The starting design was a 125-residue nanobody (VHH) that had no reliably predicted position on its target, a pyridoxamine 5'-phosphate oxidase family protein from Actinomycetota. All structures and effects on binding described here were computed, not measured.

Target sequence: MAYSQTEMAGPDGGRGIPRELSRSEIDEFLRGQRIARLGCHAGGAAYVVPLIYAYDDGAVVTVTTEGRKTAMLRENPQVCVEVDEYDADGKGSWRSVIAHGKCEELKGDAIDSALALLRERFARTAGRSGEPRDLGPHVVVLRITLDEISGRTVQR

Starting nanobody: EVQLLESGGGEVQPGGSLRLSCAASGFTLTSYYMSWYRQAPGKQREWVSTIGRDGDIYYAESVKGRFTISRDNAKNTLYLQMSSLRAEDTAVYYCAKTKSDSENPALAILGGYYWGQGTLVTVKP

Numbering runs sequentially along each chain, not by an antibody scheme. Every swap was made in the nanobody.

### Mutant 1

Leu107→Asn/Ile109→Pro replaced two hydrophobic CDR3 residues, neither with assignable contacts. The mutant ranked worse than the start and likewise had no clear pose, leaving no contacts to explain the result.

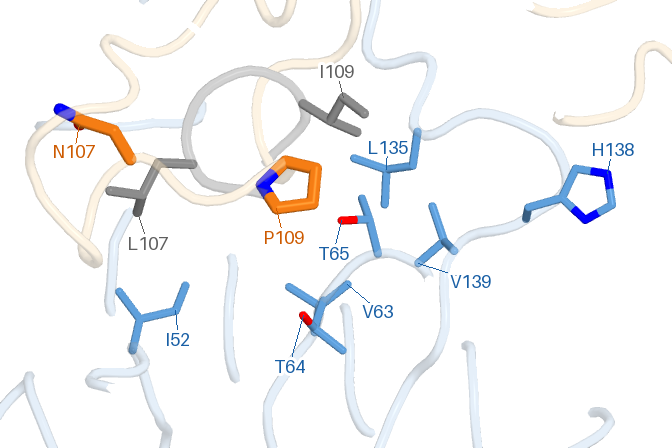
Leu107→Asn/Ile109→Pro, with old side chains in gray, new ones in orange, and target residues including Ile52, Val63 and Leu135 in blue. Each close-up shows one of several predicted models, with close polar atoms joined by dashes; a bond that most other predictions lack is treated as absent in the text.

### Mutant 2

Tyr59→Phe/Ile109→Pro removed a CDR2 hydroxyl and put the same proline in CDR3, again at sites without known partners. Predicted affinity fell relative to the start, and no pose emerged. Proline may have restricted the loop unhelpfully, but it was never tried alone.

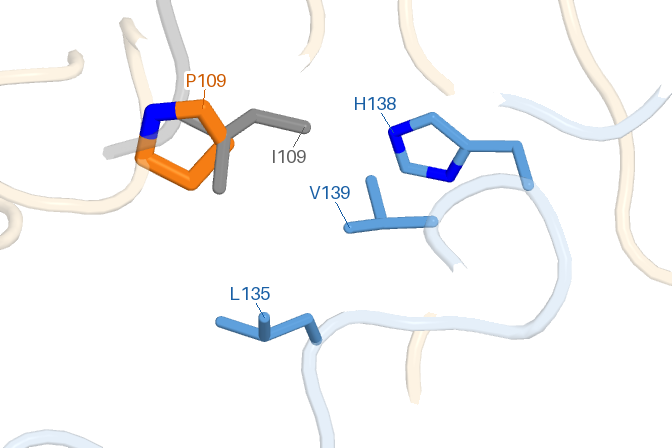
Ile109→Pro with target Leu135, His138 and Val139.

### Mutant 3

Thr50→Ile/Ile109→Leu/Gly111→Pro changed one CDR2 and two CDR3 positions in the unplaced starting design. It underperformed in silico. Trading flexible glycine for proline can reshape a loop, but with placement still uncertain, the cause stayed open.

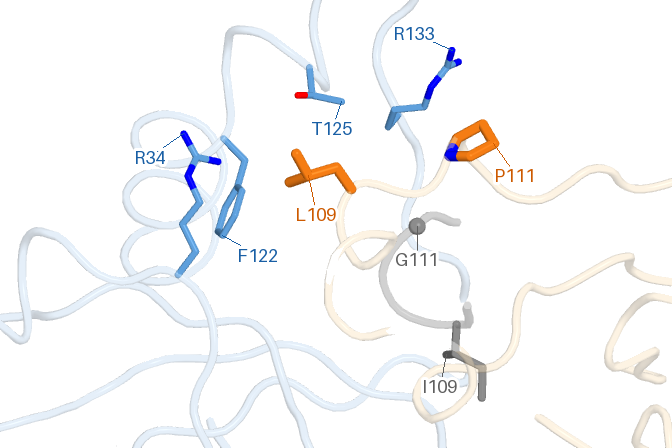
Ile109→Leu/Gly111→Pro with target Arg34, Phe122, Thr125 and Arg133, the old binder laid onto the new pose.

### Mutant 4

Leu110→Asp/Gly111→Asn made two CDR3 positions with no established contacts more polar. Predicted binding was reduced against the start, and the pose remained unresolved. Replacing leucine with a charge may have removed useful hydrophobic surface.

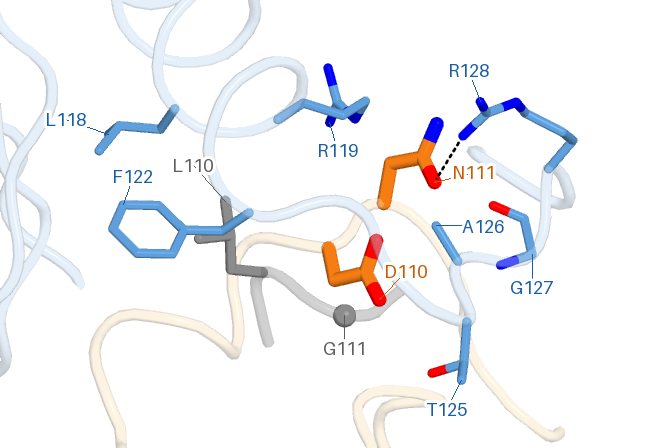
Leu110→Asp/Gly111→Asn with target residues including Leu118, Arg119 and Phe122.

### Mutant 5

Tyr58→Leu/Gly111→Tyr/Gly112→Arg took a ring out of CDR2 and gave two CDR3 glycines large side chains. None of the old residues had defined partners. This combination ranked below the start, without a dependable pose to show why.

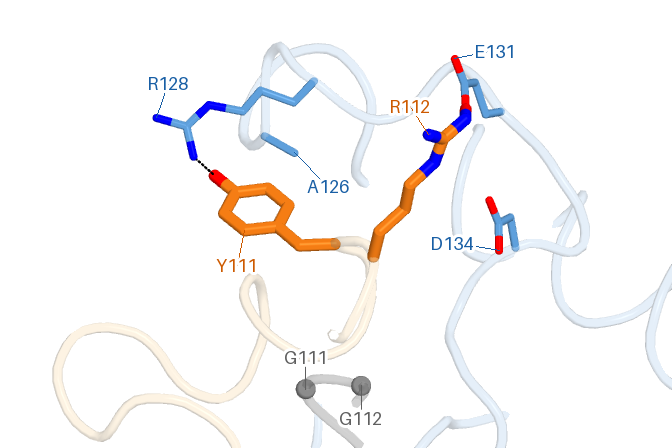
Gly111→Tyr/Gly112→Arg with target Ala126, Arg128, Glu131 and Asp134, the old binder laid onto the new pose.

### Mutant 6

Tyr58→His/Ala106→Leu/Gly112→Lys altered the same CDR2 ring and enlarged two small CDR3 residues, all without assigned contacts. Predicted affinity dropped, so the start remained the running best. No trustworthy interface appeared to account for the loss.

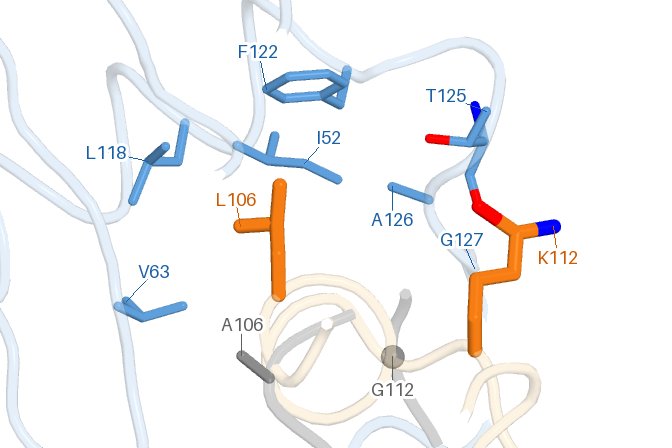
Ala106→Leu/Gly112→Lys with target residues including Ile52, Val63 and Phe122.

### Mutant 7

Gly111→Tyr changed only one CDR3 glycine, whose surroundings were still undefined. It outperformed the start in silico and became the running best.

The nanobody now had a defined pose, with Tyr111 resting against target Phe122 and Ala123. A side chain here probably gave the loop a hydrophobic foothold on the target's helix. Mutant 5 had contained the same swap, so its changes at 58, 112 or both apparently outweighed the benefit.

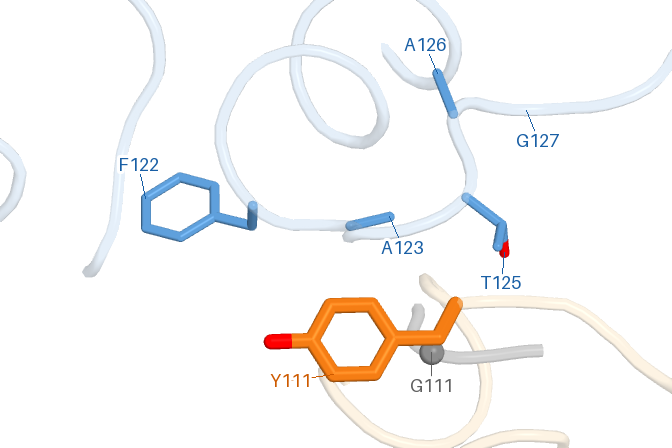
Gly111→Tyr with target residues including Phe122, Ala123 and Ala126.

### Mutant 8

Gly112→Glu, made with Tyr111 in place, replaced a CDR3 glycine that grazed target Glu131. The mutant ranked worse than the running best, and its pose became uncertain. Repulsion between the glutamates was possible, but arginine and lysine here had also appeared in losing mutants. A need for glycine's small size or backbone freedom would fit all three.

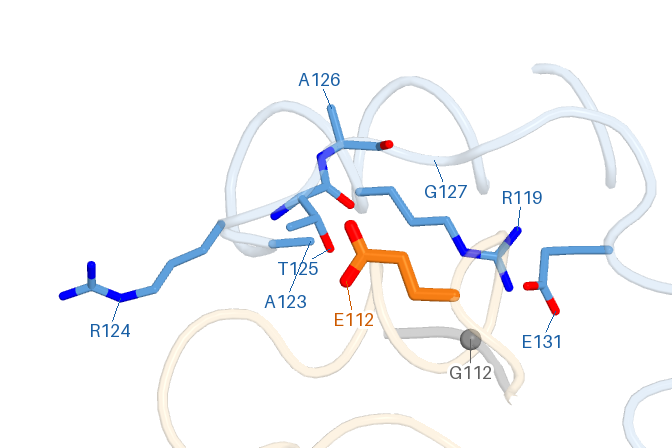
Gly112→Glu with target residues including Arg124 and Glu131, the mutant laid onto the earlier pose.

### Mutant 9

Ile109→Trp enlarged a CDR3 residue that lay against target Leu135. Predicted affinity fell sharply, and the nanobody could no longer be placed reliably. The indole was probably too bulky for the space isoleucine had occupied.

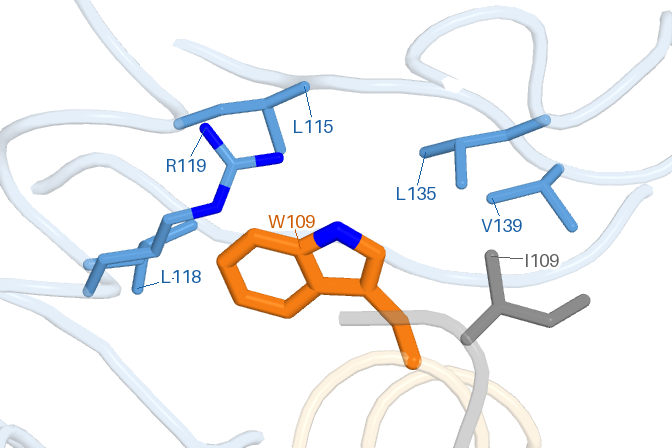
Ile109→Trp with target residues including Leu115, Leu135 and Val139.

### Mutant 10

Ala106→Tyr/Leu110→Thr changed two CDR3 contact residues. Ala106 had touched target Val63 and Thr64, while Leu110 had sat against Val63, Leu118 and Arg119, with a backbone hydrogen bond to that arginine.

The pair ranked far worse than the running best and lost the defined pose. Tyrosine may have crowded the target's strand, or threonine may have underfilled a hydrophobic site; the two effects could not be separated.

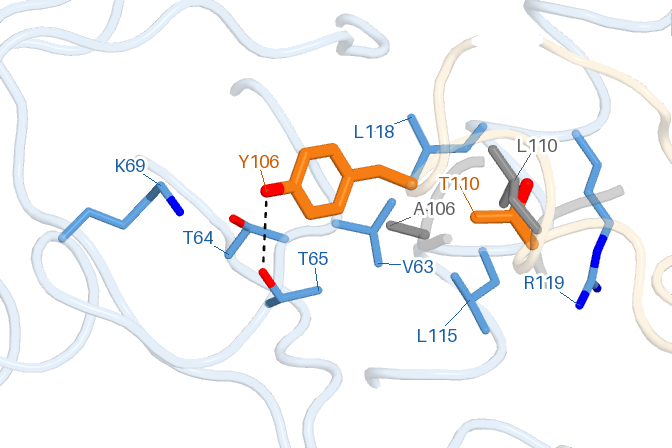
Ala106→Tyr/Leu110→Thr with target residues including Val63, Thr64, Leu118 and Arg119.

### Mutant 11

Asn104→Asp/Tyr111→Leu also lay within CDR3. Asn104 had no persistent partner, and Tyr111 had covered target Phe122 and Ala123. Predicted binding improved, and both swaps were carried forward.

Leu111 kept the same partners, suggesting that this site did not require an aromatic ring. Asp104 made no lasting contact either, so the contacts did not explain the gain.

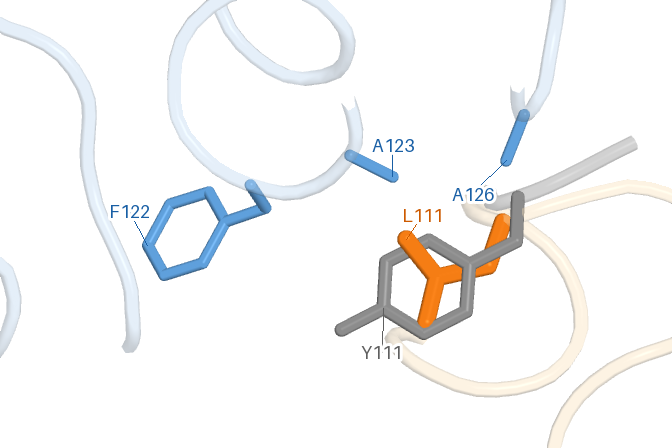
Tyr111→Leu with target Phe122, Ala123 and Ala126.

### Mutant 12

Thr30→Ser/Ile57→Thr/Ile109→Thr/Tyr113→Phe spanned all three loops. Thr30 in CDR1 and Ile57 in CDR2 had no consistent target contact. In CDR3, Ile109 had leaned on target Leu135, and Tyr113 had just brushed Glu131. The mutant ranked better and became the running best.

Thr109 retained the Leu135 contact, plausibly because threonine is compact and β-branched like isoleucine, and Phe113 settled against target Pro132. Ser30 and Thr57 stayed unengaged. Elsewhere, binder Asp104 gained a hydrogen bond to target Thr65, and binder Ala106 gained a backbone hydrogen bond to Thr65 and a contact with Val139. Framework Trp47 lost its backbone hydrogen bond to target Asp134. CDR3 seemed better seated against the target's strands, though no single swap could be credited.

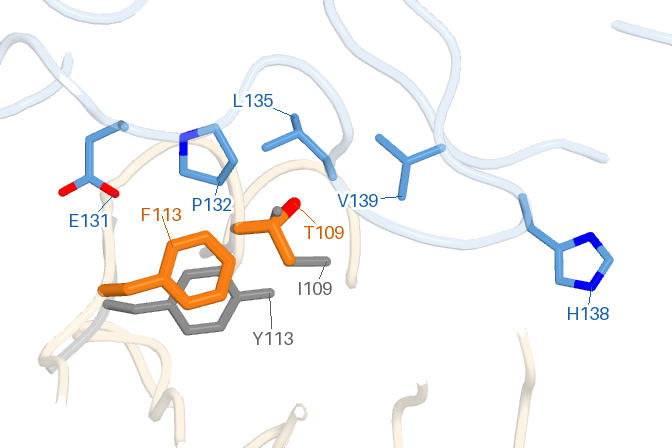
Ile109→Thr/Tyr113→Phe with target residues including Glu131, Pro132 and Leu135.

### Mutant 13

Tyr58→Thr/Asp104→Asn replaced the CDR2 ring lying on target Pro137 and His138, along with the CDR3 carboxylate bonded to Thr65. It underperformed the running best in silico.

Thr58 reached only His138, Asn104 merely skimmed Thr65, and binder Ala106 lost its backbone hydrogen bond to that threonine. Aspartate, a stronger acceptor than asparagine, may have been steadying the loop, but the missing ring could equally have mattered.

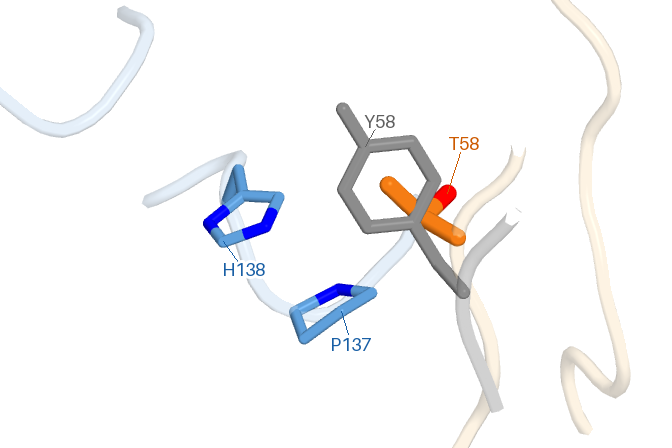
Tyr58→Thr with target Pro137 and His138.

### Mutant 14

Tyr33→Leu/Gly52→Leu/Leu110→Phe changed one residue in each CDR. Tyr33 and Gly52 had no regular target partners, while Leu110 now rested on target Val63 and Leu118. Predicted affinity rose, and all three swaps entered the running best.

Phe110 spanned target strand residues Ile52 and Val63 and helix residues Leu118, Arg119, Phe122 and Ala126. Binder Leu52 and Thr50 closed in on target His138, which Leu33 touched lightly. Binder Ala106 gained packing against target Thr65, as did Leu107 against target Ile52, while Leu111 gave up Phe122. Fuller occupation of the groove between strands and helix was a likely contributor, although the packing around His138 may also have helped.

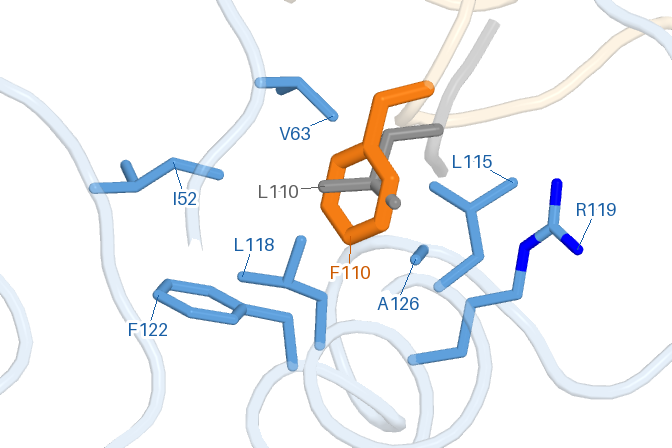
Leu110→Phe with target residues including Ile52, Val63, Leu118 and Phe122.

### Mutant 15

Tyr58→Ile/Pro105→Ser exchanged the CDR2 tyrosine on target Pro137 and His138 and the CDR3 proline on Thr65. Predicted binding was reduced, and neither swap was kept.

The nanobody adopted a different pose, with Ile58 against target Gly67 and Ser105 just reaching Lys69. Losing the flat ring, proline's rigidity or both may have undermined the earlier arrangement.

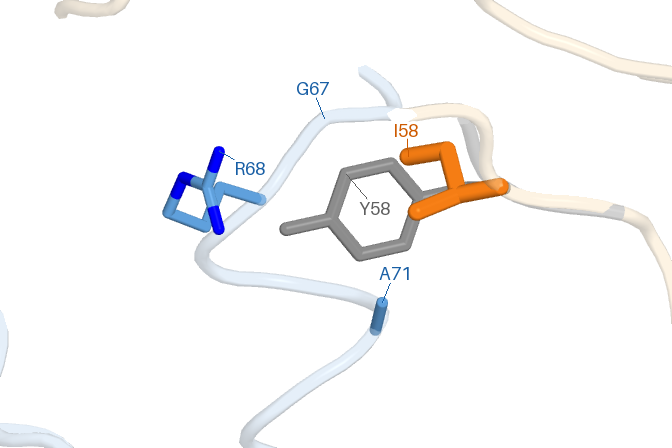
Tyr58→Ile with target Gly67, Arg68 and Ala71, the old binder laid onto the new pose.

### The final design and what the target favors

Mutant 14 was the overall best. It ranked far better than the start, although its predicted interface was only moderately confident. It carried Thr30→Ser/Tyr33→Leu/Gly52→Leu/Ile57→Thr/Asn104→Asp/Ile109→Thr/Leu110→Phe/Gly111→Leu/Tyr113→Phe.

Final sequence: EVQLLESGGGEVQPGGSLRLSCAASGFTLSSYLMSWYRQAPGKQREWVSTILRDGDTYYAESVKGRFTISRDNAKNTLYLQMSSLRAEDTAVYYCAKTKSDSEDPALATFLGFYWGQGTLVTVKP

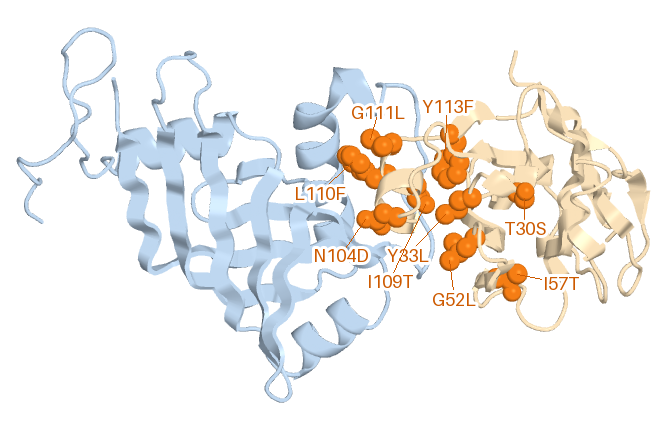
The final complex, with the target in pale blue, the nanobody in pale orange and side chains that differ from the start as orange spheres.

The predictions favored a CDR3 that laid hydrophobic side chains between the target's strands and helix. Binder Phe110 filled that groove, with Leu107 on target Ile52. Position 111, the only site where a lone swap improved the ranking, suited a sizable side chain such as tyrosine or leucine, the latter ending up on target Thr125 and Ala126. Binder Asp104, Pro105 and a small Ala106 held target Thr65, while compact Thr109 touched Leu135 and Val139 and hydrogen-bonded to His138.

The target's loop from Glu131 to His138 was met largely by aromatics. Binder Phe113 and framework Tyr37 and Trp115 surrounded Pro132, and Trp47 lay along Asp134, Gly136 and Pro137. Binder Tyr58 covered Pro137 and His138, joined at the histidine by Thr50 and Leu52.

The clearest swaps to avoid, by prediction, were tryptophan at 109 and glutamate at 112, each tried alone. Combined swaps argued more tentatively against replacing Tyr58 or Pro105, enlarging Ala106, making 110 polar, putting a positive charge at 112, or placing proline at 109 or 111.